Binder variants against a SocA-like Panacea domain protein

The surface covered by the binder is a mixed one: helices carrying exposed arginines, lysines and a phenylalanine, next to loops rich in tyrosine, with acidic side chains and open backbone between them. It belongs to the antitoxin SocA-like Panacea domain-containing protein from Planctomycetes bacterium RBG_19FT_COMBO_48_8, and the sequence used may be one domain of it. The binder is an 80-residue, mostly helical minibinder. Everything here is computed, not measured: the structures are models, and each change in binding is read from how a structure predictor rates the variant's interface. Each variant is built on the reference, the best design so far.

Target sequence: MNKDHILLKLILDEIGLGRLEIGGFSSRKILQKKIYLLQLTGIDLGYRYNWYLYGPYCPALASDTFSLRDEIEYDDEFTNYELNSKTKNKLGTLKNLVDLPDTLTTNEPEWLELLASLHYLKHIAYWSGKNNPEFEEVFEKLAESKPHFADKKDLAIVAWKRLDNVGLVQGKTLE

Starting binder sequence: METPEEERDRKKFEEFMEFLEEVFEAIMPDEKAAEELLEGLSKLDLEELTEFVKAFQEYVRKNKRPTLSDEELKDVLGPK

Folding the sequences together gives this model.
């Protein structure tokens, strides 16, 4: 097996996506957003993301996961390896970020898209004449580009606090 | 009766089509645009389809940095 594929398989196993399900678009969106966030928490797999309607997306990751799905049918080399404790600790930081909130209704695909979108808009998106936009500006742009979030500001405030708690945003935290 | 080689070729084609569908659904402005693009691909002749696949694979390749070295992998993996 390609060593990058061994690493990807073991990470997917650790975060609950190792079955590489061929389910609908939602399952693939979850994988994309979790790997996007994972790379931000300190495990760089080399995937480069672009912004699209459904959030950050990386075609190379999709290509690798489809190839990996077929590869593991014939090759079990990945079973001879494990993630070291340093890597598992970084994945613990990811878990603290991505666990669903207790107090507001959402689902995993929506929650992950929201987290990834807020971070992307905060740090990666272009802001004419502005540096380091605050939550209100980021949410306004999110609602404009993704109308399905326009009525979910309370959920976005919770997501922003989660990102802030792990050091992924700057600026004022809304109540 | 399908030979083992024919089965491998069919599965690779099916996998590529699944991959293409996912990418188009993710990057196109809506589901209808993705469906129209996929339908348009079904109408290409062999030369046109070959050129599309080349361009698409190059687009995909640009979204990843080079494969990790064995030394870099030792920083994240260990033997079981």
């Amino acid at each position: 097996m390609n060593k990058d594929h061994i690493l990807l398989k073991l990470i997917l196993d650790e975060i609950g996506l190792g079955r590489l399900e061929i389910g609908g678009f939602s399952s693939r969106k979850i994988l994309q957003k979790k790997i996007y966030l994972l790379q931000l928490t300190g495990i760089d797999l080399g995937y480069r993301y672009n912004w699209y309607l459904y959030g950050p997306y990386c075609p190379a990751l999709a290509s690798d996961t489809f190839s990996l799905r077929d590869e593991i049918e014939y090759d079990d080399e990945f079973t001879n390896y494990e993630l070291n404790s340093k890597t598992k600790n970084k994945l613990g930081t990811l878990k603290n970020l991505v666990d669903l909130p207790d107090t507001l209704t959402t689902n995993e695909p929506e929650w992950l898209e929201l987290l990834a979108s807020l971070h992307y808009l905060k740090h990666i998106a272009y802001w004419s004449g502005k540096n380091n936009p605050e939550f209100e500006e980021v949410f306004e742009k999110l609602a404009e580009s993704k109308p399905h979030f326009a009525d979910k500001k309370d959920l976005a405030i919770v997501a922003w606090k989660r990102l802030d708690n792990v050091g992924l945003v700057q600026g004022k935290t809304l109540e | 009766m399908e030979t083992p080689e024919e089965e491998r070729d069919r599965k690779k084609f099916e996998e590529f089509m699944e991959f293409l569908e996912e990418v188009f659904e993710a990057i196109m402005p809506d589901e209808k645009a993705a469906e129209e693009l996929l339908e348009g691909l079904s109408k290409l002749d062999l030369e046109e389809l070959t050129e599309f696949v080349k361009a698409f694979q190059e687009y995909v390749r640009k979204n990843k940095r080079p494969t990790l070295s064995d030394e870099e992998l030792k920083d994240v993996l260990g033997p079981k």

1. The first variant carries asparagine 63 to tyrosine and valine 76 to phenylalanine. Asn63, in helix 3, packs on the target's Pro59 and shares a backbone-to-backbone hydrogen bond with its Arg48. Val76, in helix 4, packs on target Leu7, and its backbone bonds to Asn84 and Thr87. With both mutations, the predicted affinity of the binder for the target rises, and this variant becomes the reference. The backbone bonds stay, while Tyr63 also packs on Arg48 and Phe76 also reaches Ile43. The larger side chains probably help by covering more surface, though the two are not tested apart.

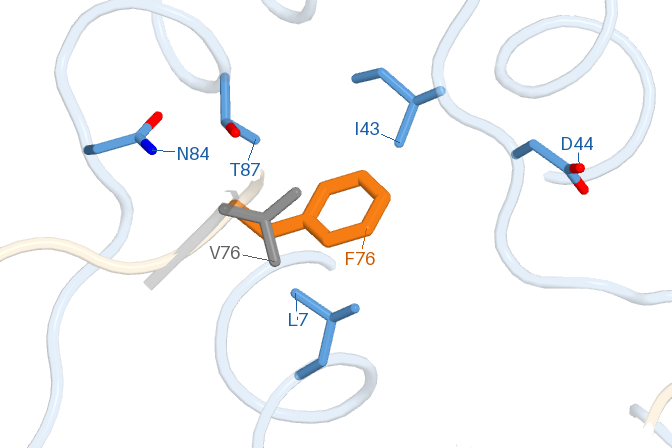
Valine 76 to phenylalanine, with the old side chain in gray, the new one in orange and target residues, including Leu7, Ile43 and Asn84, in blue. Dashes in these pictures mark polar contacts in a single prediction; the text goes by what most predictions agree on, which may be fewer bonds.

2. Next come glutamate 22 to phenylalanine, tyrosine 63 to tryptophan and lysine 74 to arginine. Glu22, in helix 1, forms a salt bridge with target Arg28 and a hydrogen bond to Tyr57. Tyr63 packs on Arg48 and Pro59, and the backbone of Lys74 bonds to Asn84. Where these mutations are made, this binder's predicted affinity slips, and the reference stays. Phe22 still packs on Arg28, Trp63 trades Arg48 for Asn50, and Arg74 makes only slight contact with Asn84. A likely factor is that uncharged phenylalanine cannot pair with Arg28, but three mutations share the result.

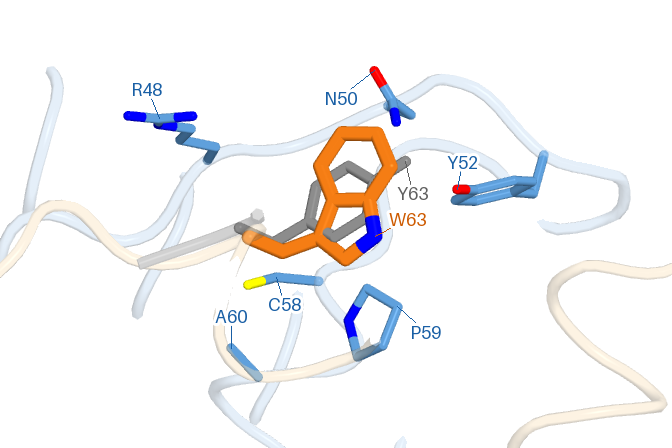
Tyrosine 63 to tryptophan, near target Arg48, Asn50 and Pro59.

3. This variant has alanine 26 to arginine and serine 69 to threonine. Ala26, in helix 1, packs on target Tyr57; Ser69, in a loop, has no lasting contact. Swapping in the pair is predicted to leave the binder a much weaker binder of the target, so the reference stays. The model does not settle on a reliable bound arrangement, which leaves no new contacts to read. Arginine may be unwelcome because it adds positive charge near the target's own Arg28.

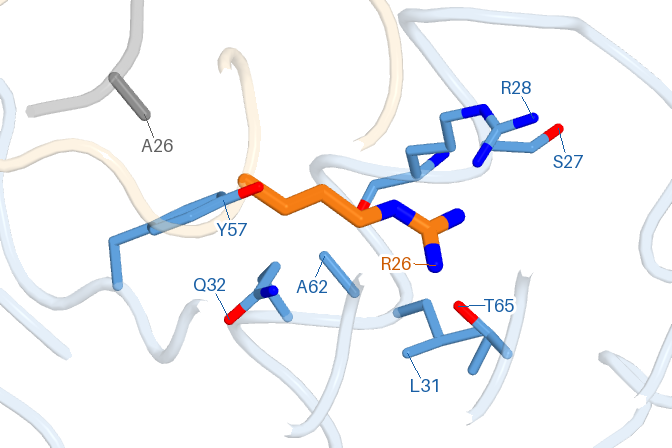
Alanine 26 to arginine, laid onto the earlier design's pose, near target Arg28 and Tyr57.

4. Here glutamate 22 to aspartate joins proline 29 to alanine. Glu22 has its salt bridge with target Arg28 and hydrogen bond to Tyr57, while Pro29, in a loop, only grazes Leu53. Against the target, the double mutant is predicted to perform far worse than the running best, and the reference stays. Again the placement is too uncertain to give contacts. Aspartate keeps the charge but is shorter, so it may reach its partners less well; the share due to Pro29 is unknown.

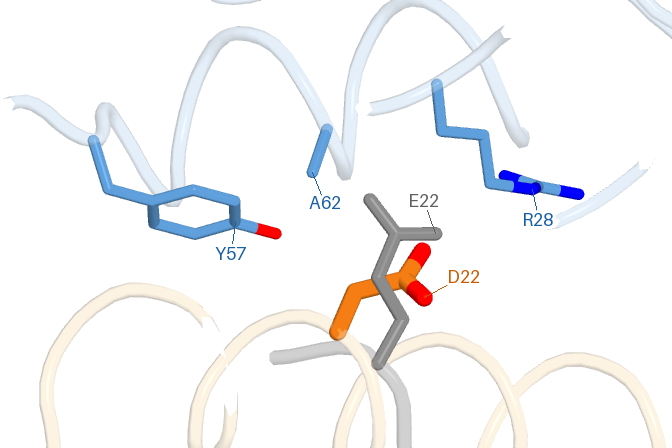
Glutamate 22 to aspartate, laid onto the earlier design's pose, near target Arg28, Tyr57 and Ala62.

5. The mutations are glutamate 15 to alanine and alanine 26 to histidine, both in helix 1. Glu15 packs on target Phe66 and pairs with Arg69, but lies near the like-charged Asp70. Ala26 packs on Tyr57. Together they are predicted to make binding stronger, and both are carried into the new reference. Ala15 keeps only marginal contact, whereas His26 packs on Tyr54 as well as Tyr57. Elsewhere, the binder's Gln57 now bonds to target Ser63 and Ser67. The larger, aromatic histidine plausibly suits the two tyrosines, though the loss of Glu15 is not tested separately.

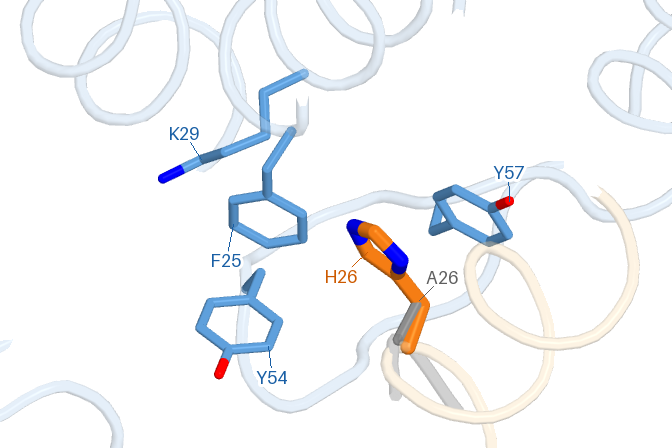
Alanine 26 to histidine, near target Phe25, Lys29, Tyr54 and Tyr57.

6. Three mutations come together: tyrosine 63 to phenylalanine, arginine 65 to glutamine and leucine 77 to alanine. Tyr63 packs on target Pro59. Arg65, in a loop, pairs with Asp44 and packs on Gly46. Leu77 packs on Tyr81 and Leu83, and its backbone bonds to Asn84. Against the running best, the triple mutant likely loses heavily on binding, and the reference stays. Phe63 adds Asn50, Gln65 keeps Gly46 but not the salt bridge, and Ala77 holds only Leu83. Alanine's small size probably costs packing at 77, but the contacts do not divide the blame.

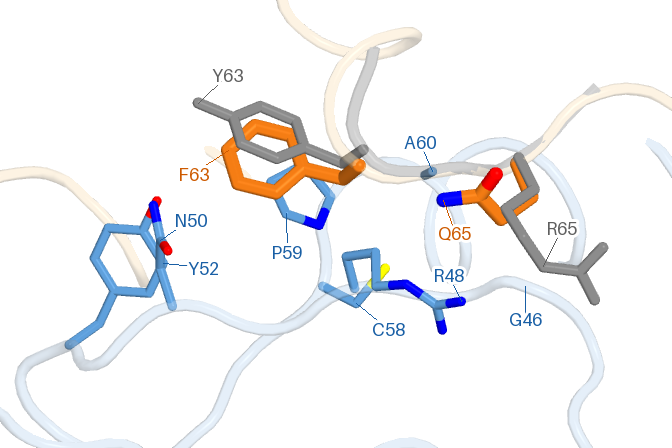
Tyrosine 63 to phenylalanine and arginine 65 to glutamine, near target Gly46, Arg48 and Pro59.

7. This variant combines lysine 12 to arginine, histidine 26 to glutamate and arginine 65 to aspartate. Lys12 has no steady contact, His26 packs on target Tyr54 and Tyr57, and Arg65 pairs with Asp44. With these mutations, the predicted affinity of the binder rises, and all three enter the new reference. Glu26 packs on the same tyrosines, and Arg12 still touches nothing. Asp65 now sits near the like-charged Asp44 but forms a salt bridge with Arg48. That new pairing may contribute, though the gain belongs to the set.

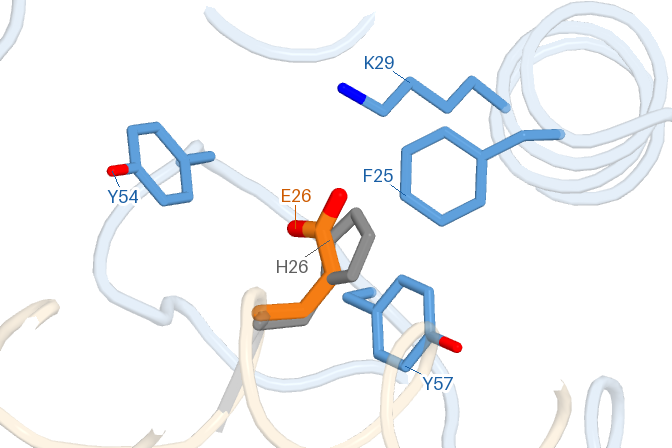
Histidine 26 to glutamate, near target Phe25, Lys29, Tyr54 and Tyr57.

8. Helix 4 takes leucine 73 to tyrosine and phenylalanine 76 to tryptophan. Leu73 packs on target Lys3 and Leu7; Phe76 packs on Leu7 and Ile43. Where both are made, this binder's predicted affinity is preserved, more or less, and the reference stays. Tyr73 adds hydrogen bonds to Asp4, and Trp76 extends to Lys86 and Lys90. Meanwhile the binder's Glu18 loses its bond to Gly23, and Lys64 loses packing on Asp4 and Gly46. The gains and losses may simply offset each other.

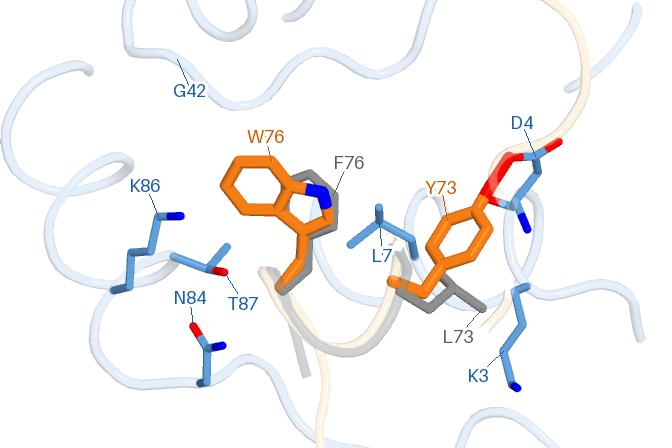
Leucine 73 to tyrosine and phenylalanine 76 to tryptophan, near target Lys3, Asp4, Leu7 and Lys86.

9. Now glutamate 26 to arginine, glutamine 57 to tyrosine and aspartate 65 to asparagine are made at once. Glu26 packs on target Tyr54 and Tyr57, Gln57 bonds to Ser63 and Ser67, and Asp65 pairs with Arg48. Swapping in all three is predicted to leave the binder a far weaker binder of the target; the reference stays. No dependable arrangement emerges, so no contacts can be compared. One plausible factor is charge, since arginine 26 puts a positive group near Arg28.

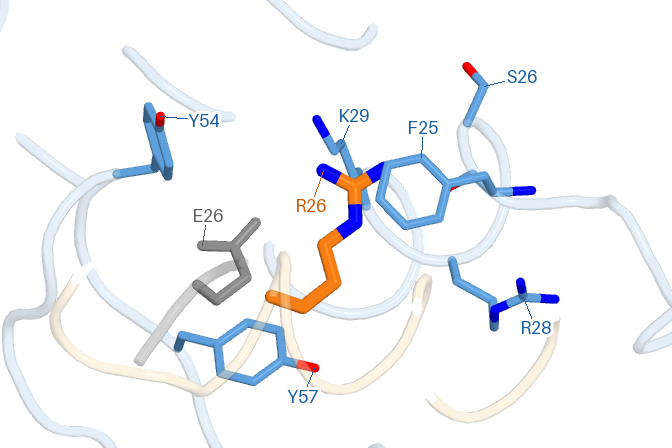
Glutamate 26 to arginine, laid onto the earlier design's pose, near target Arg28, Lys29, Tyr54 and Tyr57.

10. The pair is glutamate 26 to alanine and phenylalanine 76 to leucine. Glu26 packs on target Tyr54 and Tyr57, Phe76 on Leu7 and Ile43. Against the target, this form is predicted to perform far worse than the running best, and the reference stays. The binder shifts on the surface: Ala26 leaves the tyrosines for Phe66, Leu76 loses Ile43, and the binder's Glu18 loses its salt bridge with Arg28. Both new side chains are smaller and probably hold the surface less well.

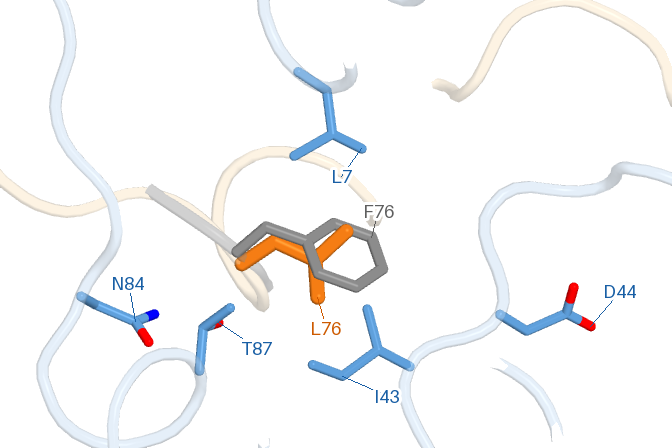
Phenylalanine 76 to leucine, near target Leu7, Ile43, Asn84 and Thr87.

11. Glutamate 22 to aspartate returns, now with lysine 64 to tyrosine. Glu22 packs on target Phe25 and Arg28, pairs with Arg28 and bonds to Tyr57. Lys64, in a loop, pairs with Asp4 and bonds to the backbone of Leu45. Together they are predicted to make binding much weaker, and the reference stays. Asp22 keeps the Arg28 salt bridge but loses Phe25 and Tyr57, while Tyr64 packs only on Ala60. Uncharged tyrosine cannot replace the salt bridge to Asp4, which may be part of the cost.

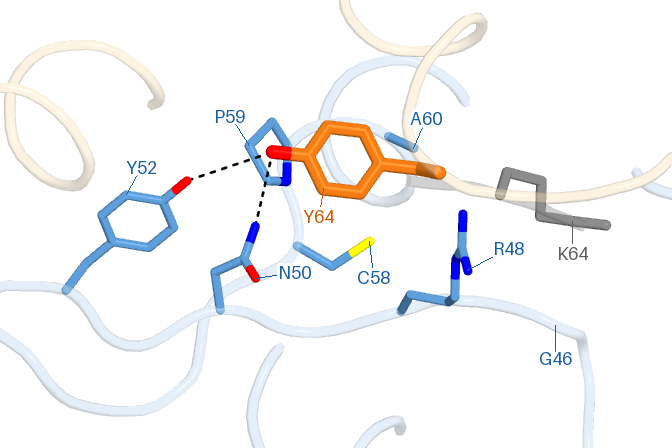
Lysine 64 to tyrosine, near target Gly46, Arg48, Pro59 and Ala60.

12. Phenylalanine 16 to tyrosine, aspartate 75 to valine and proline 79 to aspartate form the next variant. Phe16 packs on target Phe66, the backbone of Asp75 bonds to Asn84, and Pro79 lightly meets Glu82. Against the running best, the triple mutant likely ties on binding, and the reference stays. Tyr16 still packs on Phe66, Val75 keeps the bond to Asn84, and Asp79 loses its faint contact. The bond at 75 probably survives because it comes from the backbone, not the side chain.

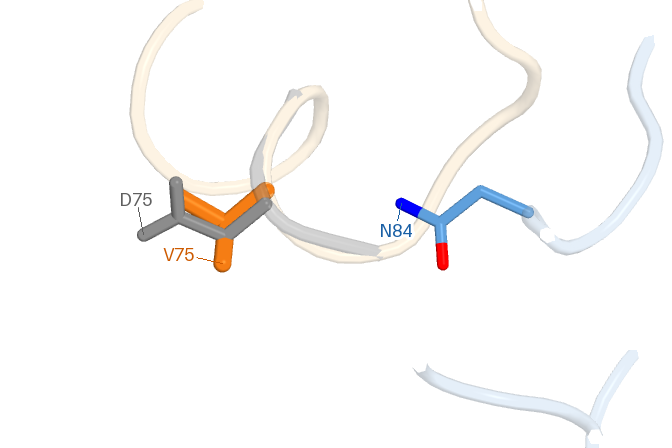
Aspartate 75 to valine, near target Asn84.

13. Here aspartate 65 to proline meets leucine 77 to methionine. Asp65 pairs with target Arg48 and shares a backbone-to-backbone bond with Gly46; Leu77 packs on Tyr81 and Leu83. With both, the predicted affinity of the binder falls sharply, and the reference stays. Pro65 keeps only packing on Gly46. Met77 touches more than leucine did, adding Lys3, Ile6, Leu7 and Leu10, so contact number alone does not explain the result. Proline's lack of charge, which rules out pairing with Arg48, may matter more.

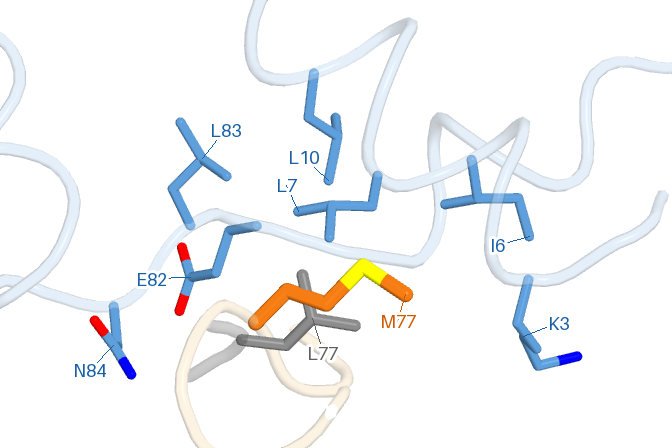
Leucine 77 to methionine, near target Lys3, Ile6, Leu7, Leu10 and Leu83.

14. This variant has phenylalanine 19 to arginine and aspartate 65 to glutamate. Phe19, in helix 1, packs on target Ala62, Ser63 and Phe66; Asp65 pairs with Arg48. Where the two are made, this binder's predicted affinity slips a long way, and the reference stays. The model offers no trustworthy placement. A charged arginine is likely a poor substitute for an aromatic ring against Ala62 and Phe66, though glutamate 65 is not cleared.

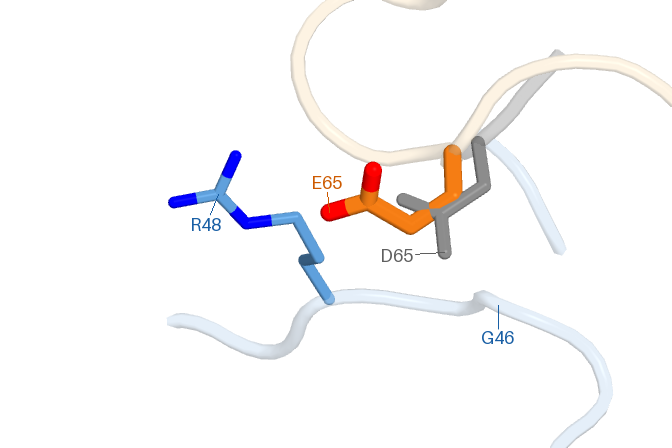
Aspartate 65 to glutamate, near target Gly46 and Arg48.

15. Glutamate 21 to arginine, glutamate 31 to lysine and threonine 67 to serine are combined. Glu21 has no steady contact, Glu31 bonds to target Tyr54, and Thr67 packs on and bonds to Asp4. Swapping in all three is predicted to leave the binder a weaker binder of the target, and the reference stays. Lys31 loses Tyr54, and Arg21 still touches nothing. Ser67 keeps the bond to Asp4 but not the packing, probably because it is smaller. The unchanged Glu18 also loses Gly23, Arg28 and Arg69, which the contacts do not explain.

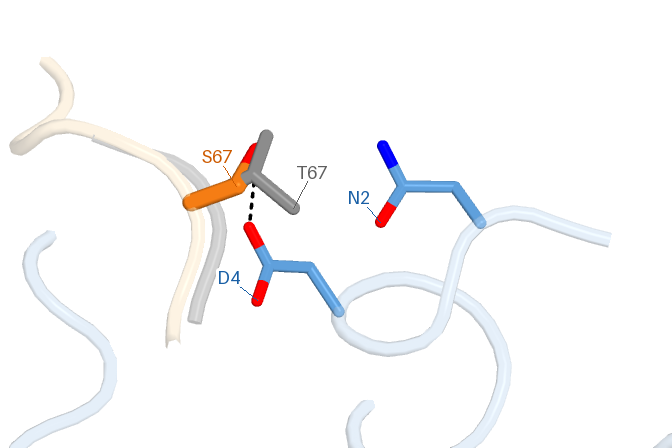
Threonine 67 to serine, near target Asn2 and Asp4.

The best design overall is therefore the variant from paragraph 7, predicted to bind far better than the start. It carries Arg12, Ala15, Glu26, Tyr63, Asp65 and Phe76.

Final binder sequence: METPEEERDRKRFEAFMEFLEEVFEEIMPDEKAAEELLEGLSKLDLEELTEFVKAFQEYVRKYKDPTLSDEELKDFLGPK

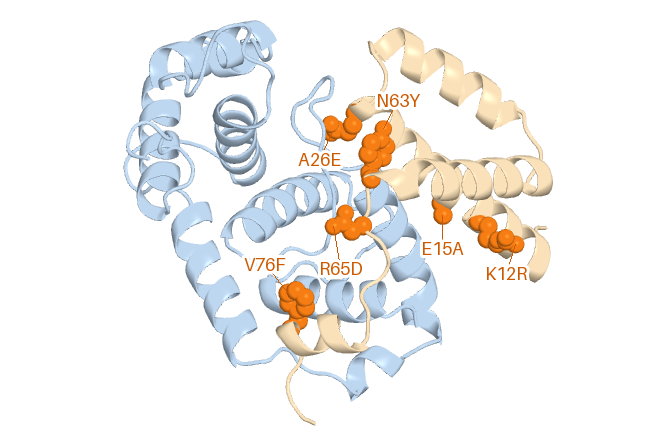
The whole final complex, with the target in pale blue, the binder in pale orange and the side chains that differ from the start as orange spheres.

What this target wants from a binder

The predictions favor a first helix that sets acids against the target's Arg28 and Arg69. Glu18 and Glu22 do this, and every replacement tried at 22 sits in a losing variant, even the shorter aspartate. Position 26 needs a side chain that packs on Tyr54 and Tyr57: glutamate is in the best design, histidine also serves, and arginine is best avoided. Phe19 should stay hydrophobic against Ala62 and Phe66.

On the other side, position 76 favors a large aromatic, with phenylalanine and tryptophan both holding up, and 63 favors tyrosine. Lys64 and Thr67 suit the acidic Asp4. Aspartate is the best choice seen at 65, beside Arg48, and leucine remains the safe choice at 77. Position 75 tolerates valine, since its bond comes from the backbone. Most of these lessons rest on mutations made together, so they are leanings, not rules.